Scientist: The target is YdhX, an uncharacterized ferredoxin-like protein from Escherichia coli O157:H7.

Target sequence: NTRQEKEVRYAMIHDESRCNGCNICARACRKTNHAPAQGSRLSIAHIPVTDNDNETQYHFFRQSCQHCEDAPCIDVCPTGASWRDEQGIVRVEKSQCIGCSYCIGACPYQVRYLNPVTKVADKCDFCAESRLAKGFPPICVSACPEHALIFGREDSPEIQAWLQDNKYYQYQLPGAGKPHLYRRFGQHLIKKENV

Starting nanobody, numbered sequentially: EVQLVESGGGLVQPGGSLTLSCAASGSISSSATYAWYRQAPGKKRELVAGIANEVFKSYMDSVKGRFTISRDNAKNSVYLQMNSLRAEDTAVYYCTARQVSADTDDIYLYWGQGTLVTVSS

Predicted starting complex, target first:
Amino acid sequence: NTRQEKEVRYAMIHDESRCNGCNICARACRKTNHAPAQGSRLSIAHIPVTDNDNETQYHFFRQSCQHCEDAPCIDVCPTGASWRDEQGIVRVEKSQCIGCSYCIGACPYQVRYLNPVTKVADKCDFCAESRLAKGFPPICVSACPEHALIFGREDSPEIQAWLQDNKYYQYQLPGAGKPHLYRRFGQHLIKKENV
Amino acid sequence: EVQLVESGGGLVQPGGSLTLSCAASGSISSSATYAWYRQAPGKKRELVAGIANEVFKSYMDSVKGRFTISRDNAKNSVYLQMNSLRAEDTAVYYCTARQVSADTDDIYLYWGQGTLVTVSS
């Protein structure tokens, strides 16, 4: 089982301690990437939790493709439309996608949808064609007024400094591949078991 | 418009089990999050369990290890498996869904009408 050698991977960091759940990033993503009304590449979940005062508070959690190393969505794709590029971005080639939805069922994170307008699978691709190819970061990063999203090369000084000096976690599901999104717990939810 | 319909409540003996179901219909998003609340007569409503997905779940302390929340996105349904039931679990259980509008910052919270669980000899 031979893999292409990875040279560079991008990392996305969601600093949940800065996030207020406003959804501005998801709206910008919808507009930039022309998402249909019934689908989304990115959403911010409001997870209810009870604090010590028995009050409901919310943990704000980004739901999007994790760009897994051992991606089941790629394994099940009958045409090769789902694939990983040289920067570790899981892609969907629209011209090869037949709309079978196997990848949607296979994703343990449930972050793919079938676009009813284009009739093909869709998901976050870090805005590879619309932004990265043109020298801009993903639109969600630029749009966040709280600066809760940090994006860059995984080997860059900025990303490495963040990972070294901060508590973080990755959203790992049983049976999923290694995700490439990093997160920091919200300040009121600093204990990992409270996620 | 979103509607939530609970089912599965009833009378059960202490130590018994029930499974509550909640079916969501209408314009509910697959990215919505769900929760179960309960309210006994004369008491404040309390969050029992919440779920965003199969990994991110929350439970009140008194039900941890006894209750399990789960969801089935294909059916727009959420479930609460209640085991080792106690008299203090007697309450009306409400299903809720929370979602953010696709086009605005509006947050919508929907409530079902409730299903009664009675734990009694």

Colleague: All structures and binding outcomes here are computed predictions, not measurements.

Scientist: What happens with E to A at position 54 in the binder's CDR2 and T to S at position 104 in CDR3?

Colleague: They are predicted to improve binding, and both stay. The binder previously had no reliable placement. Now its S104 backbone hydrogen-bonds to target R27, while A54 has no stable contact. Neither mutation can be credited alone.

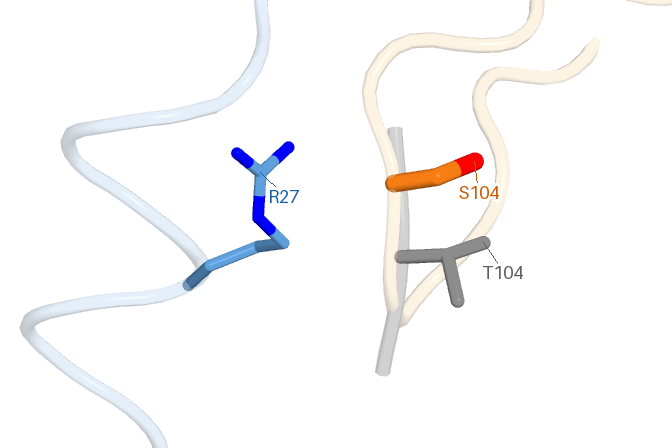
T to S at position 104 near target R27, with the old side chain gray, the new orange and target residues blue. The close-ups each come from a single predicted structure, whose polar contacts are dashed; the discussion ignores those that don't recur across predictions.

Scientist: What about S to L at position 104?

Colleague: Predicted binding is greatly impaired, so serine stays. The binder, previously bonded here to target R27, no longer settles convincingly, leaving no contacts to explain why.

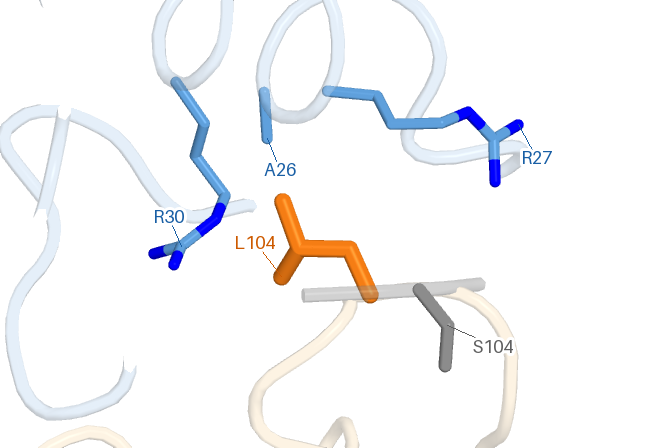
S to L at position 104, with the old binder overlaid on the new pose, near target A26, R27 and R30.

Scientist: And next door, D to F at position 105?

Colleague: This is also predicted to impair binding severely. Aspartate only grazes target C22 and R27, yet with phenylalanine the whole placement becomes uncertain. The retained aspartate may suit the positive charge of R27.

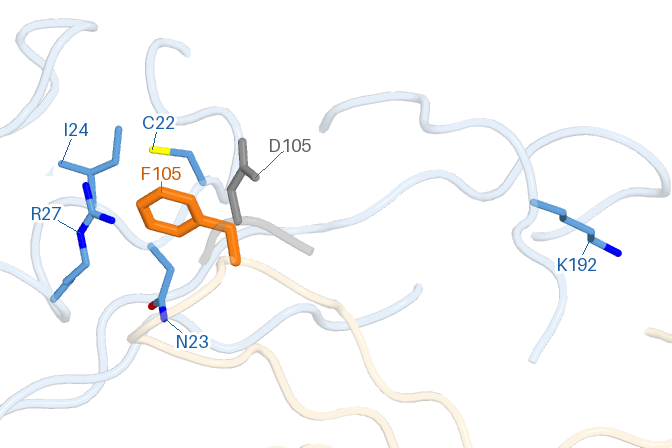
D to F at position 105 near target C22, N23 and R27.

Scientist: How does S to T at position 58 in CDR2 fare?

Colleague: It is predicted to improve binding and carries forward. Serine hydrogen-bonds to the backbone of target P48, whereas threonine merely brushes I47 and P48, so these contacts don't explain the gain.

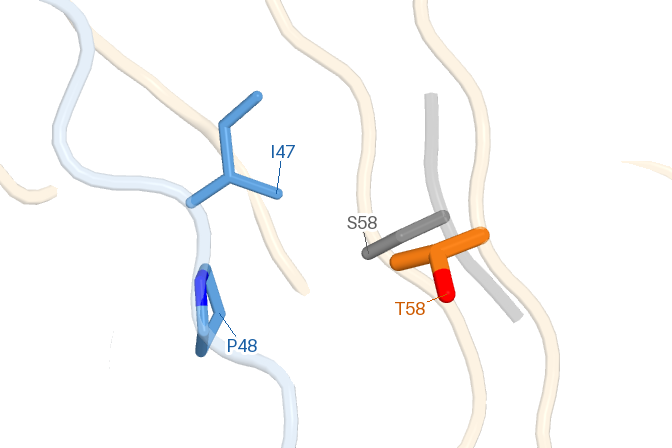
S to T at position 58 beside target I47 and P48.

Scientist: What about N to Q at position 53 in CDR2 with I to T at position 107 in CDR3?

Colleague: The pair is predicted to impair binding and is dropped. Glutamine still rests against target Q63 but loses asparagine's hydrogen bonds to the Y109 and Q110 backbones. Threonine gives up most of isoleucine's packing against target H46 and its backbone bond with N194. Either mutation could be responsible.

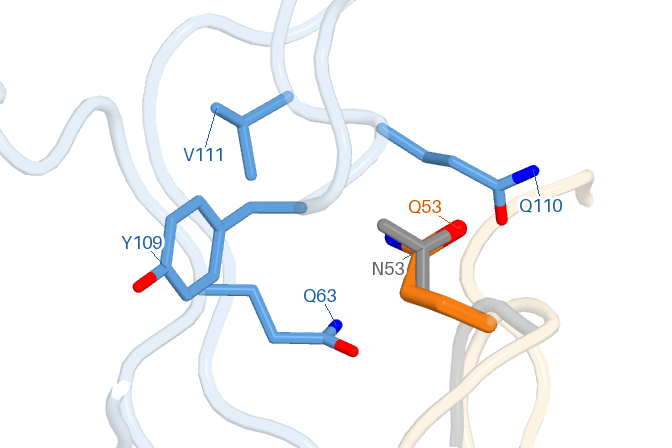
N to Q at position 53 near target Q63, Y109 and Q110.

Scientist: And N to L at position 53?

Colleague: Predicted binding is impaired, so asparagine stays. Leucine lies against target Q63, but its side chain cannot hydrogen-bond to the Y109 and Q110 backbones. Binder V55 also loses its packing against target Y109, suggesting that the loop fits less well.

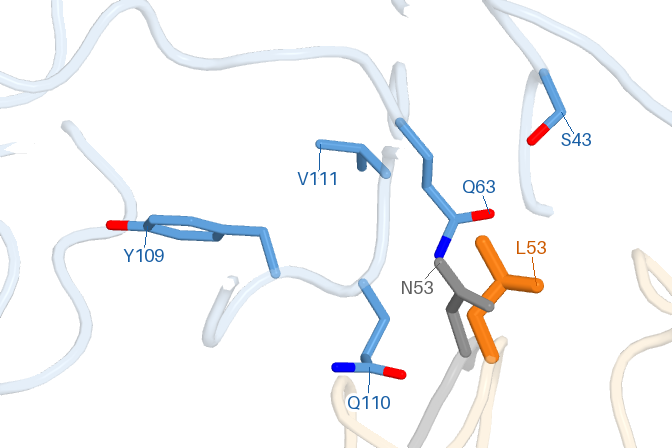
N to L at position 53 near target Q63, Y109 and Q110.

Scientist: Suppose N to Q at position 53 comes with A to Q at position 102 in CDR3?

Colleague: That probably impairs predicted binding, and neither is kept. Binder Q53 bonds to target Q63 and Q110 but not Y109. Binder Q102 keeps alanine's contact with target R30 and adds a bond to the A37 backbone. Losses elsewhere, including binder R98's salt bridge to target E193, may outweigh the additions.

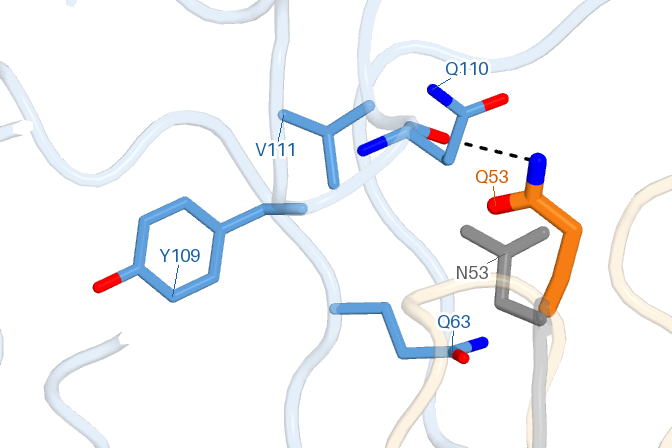
N to Q at position 53 beside target Q63, Y109 and Q110.

Scientist: What of F to M at position 56 in CDR2 and S to D at position 101 in CDR3?

Colleague: They are predicted to impair binding, with some doubt, and are set aside. Methionine keeps phenylalanine's packing against target I47, F61 and Y171 but misses H59. Binder position 101 keeps its backbone bond to target N23. The cost may lie nearby, where binder V55 loses its hold on target Y109 and Y171.

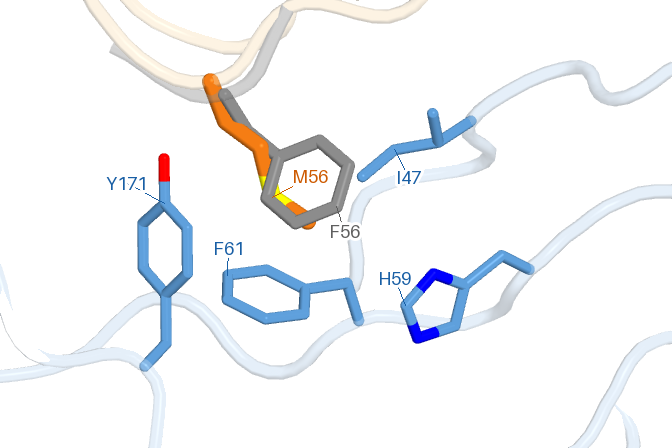
F to M at position 56 among target I47, H59, F61 and Y171.

Scientist: And N to L at position 53 with V to G at position 55?

Colleague: Together they are predicted to improve binding, giving the best design so far. Binder L53 trades asparagine's contacts for packing against target Q110 and a bond from its own backbone to Q63. Glycine sheds valine's packing against target Y109 and L173 but keeps the backbone bond to Y171, while binder A54 now engages Y109 and Y171. Since leucine alone fares worse, glycine makes the difference here, perhaps by giving the loop room to resettle.

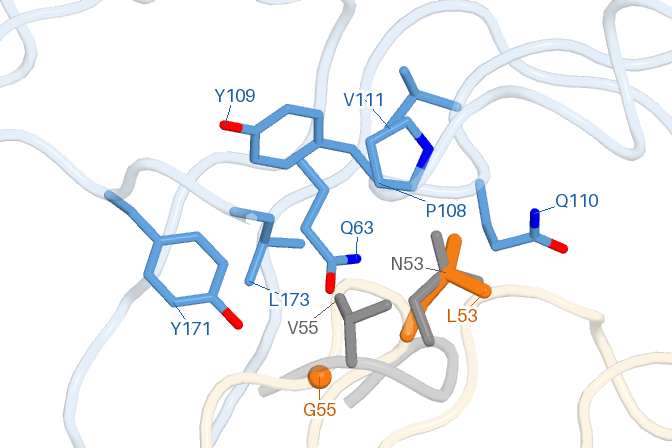
N to L at position 53 and V to G at position 55 near target Q63, Y109, Q110 and Y171.

Scientist: In CDR3, what do V to N at position 100 and D to A at position 103 do?

Colleague: Predicted binding is essentially unchanged, so neither carries forward. Asparagine keeps valine's contact with target N23 but not H46, and alanine loses a faint contact with R27. New hydrogen bonds from binder S30 and T33 may offset the losses.

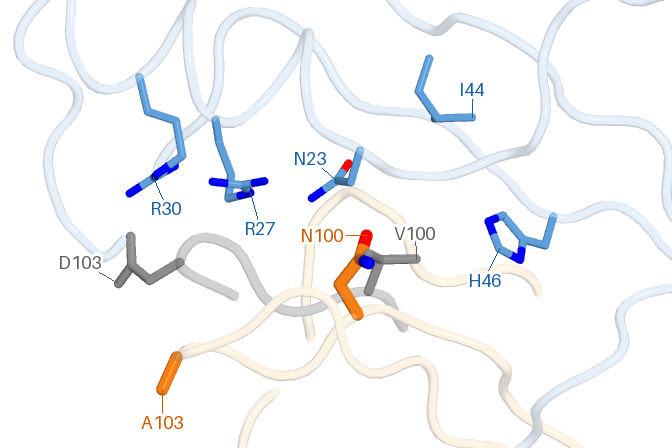
V to N at position 100 and D to A at position 103 near target N23, R27 and H46.

Scientist: What if the step is just F to M at position 56?

Colleague: A slight improvement in binding is predicted, and methionine stays. It again loses target H59 while preserving the packing against I47, F61 and Y171, along with the backbone bond to Y171. A flexible side chain may suit the altered loop. Because the loop differs from before, the earlier setback can't be pinned on binder D101.

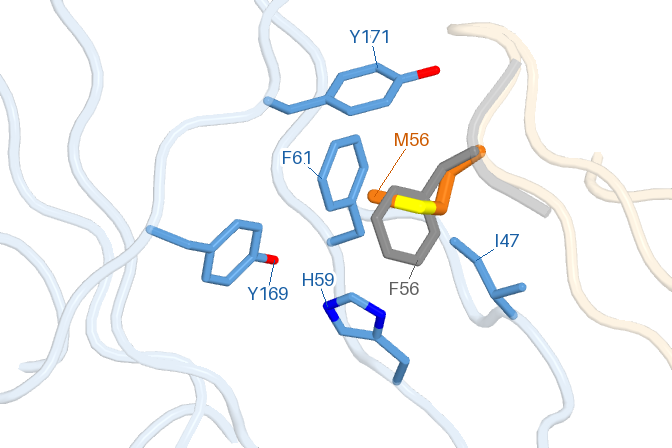
F to M at position 56 near target I47, H59, F61 and Y171.

Scientist: How about A to F at position 52 in CDR2 with L to H at position 109 in CDR3?

Colleague: They are predicted to impair binding sharply and are discarded. Beforehand, alanine sits against target I47 and leucine skims E193; afterward, no dependable pose emerges. The phenyl ring may crowd the interface, but this step doesn't separate the mutations.

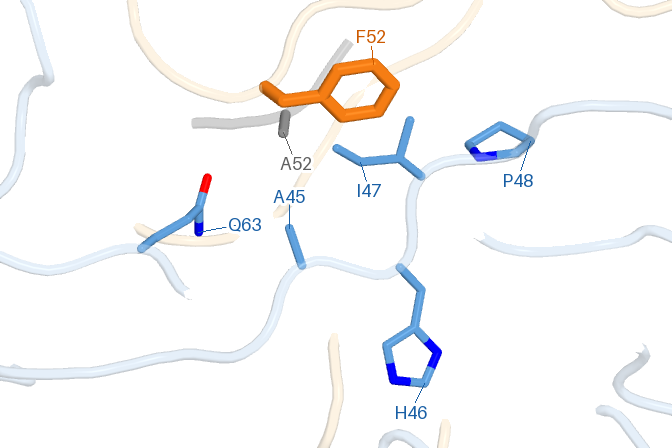
A to F at position 52 near target H46, I47 and Q63.

Scientist: And G to I at position 55 with S to W at position 101?

Colleague: Predicted binding is heavily impaired, so both are rejected. Isoleucine adds packing against target P108, Y109 and L173, and both positions keep their backbone bonds. However, binder L53 and A54 lose theirs to target Q63. Bulk at position 55 may displace the loop, though tryptophan could also contribute.

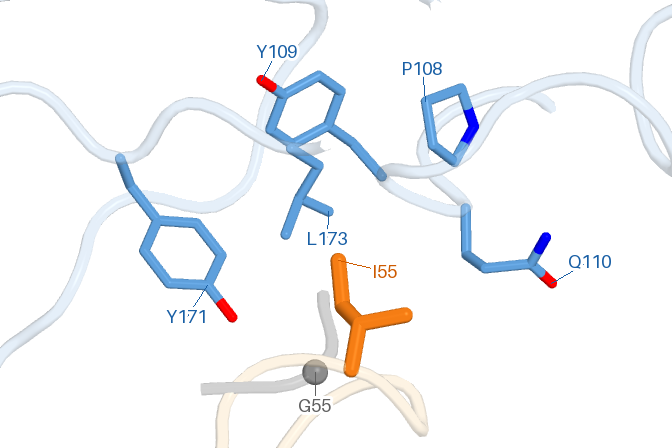
G to I at position 55 near target P108, Y109, Y171 and L173.

Scientist: What about R to W at position 98 and L to Y at position 109, both in CDR3?

Colleague: This step is predicted to impair binding, leaving the best design so far in place. Tryptophan lies against target P48 and Y58 and bonds to the H46 backbone, while tyrosine swaps a glancing contact with target E193 for a bond to Y58. These may not repay the loss of arginine's salt bridge to E193 and packing against H46.

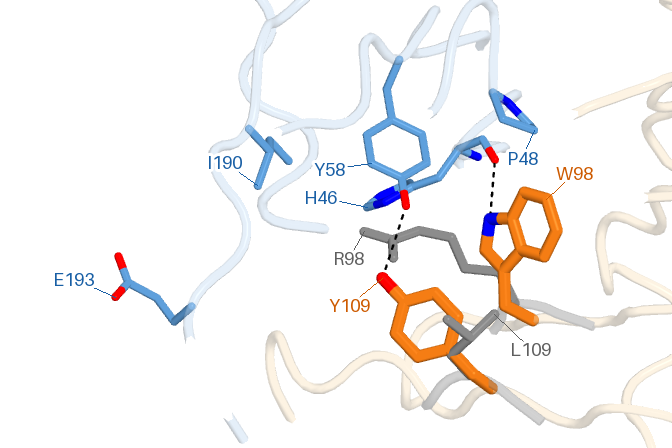
R to W at position 98 and L to Y at position 109 near target H46, Y58 and E193.

Scientist: Which design is best overall?

Colleague: The one carrying L53, A54, G55, M56, T58 and S104. It has a confidently modelled interface and is predicted to bind far better than the starting nanobody.

Its sequence: EVQLVESGGGLVQPGGSLTLSCAASGSISSSATYAWYRQAPGKKRELVAGIALAGMKTYMDSVKGRFTISRDNAKNSVYLQMNSLRAEDTAVYYCTARQVSADSDDIYLYWGQGTLVTVSS

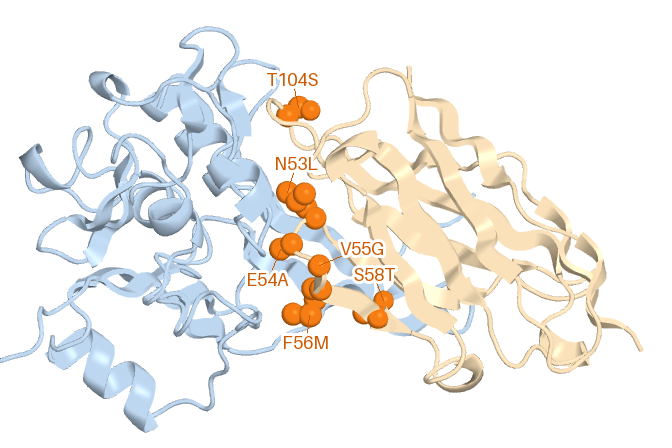
The final complex, with the target pale blue, the binder pale orange and mutated side chains as orange spheres.

Scientist: So what does this target want from a binder?

Colleague: The predictions favor a CDR2 whose backbone bonds to target Q63 and Y171, with binder L53 accompanied by small residues at 54 and 55. They favor a hydrophobic side chain at binder position 56 against target I47, F61 and Y171, and threonine at 58 beside target P48 and V49.

In CDR3, binder R98, V100 and I107 gather around target H46, and the small S104 bonds through its backbone to target R27. Complementary charges pair binder R98 and D105 with target E193 and R27, and binder framework residues K44 and R45 with target D53 and D51.

The predictions disfavor leucine at binder position 104, phenylalanine at 105, and L53 alongside V55. Bulky replacements at 52, 55, 98, 101 and 109 also look risky, though that evidence comes only from paired mutations.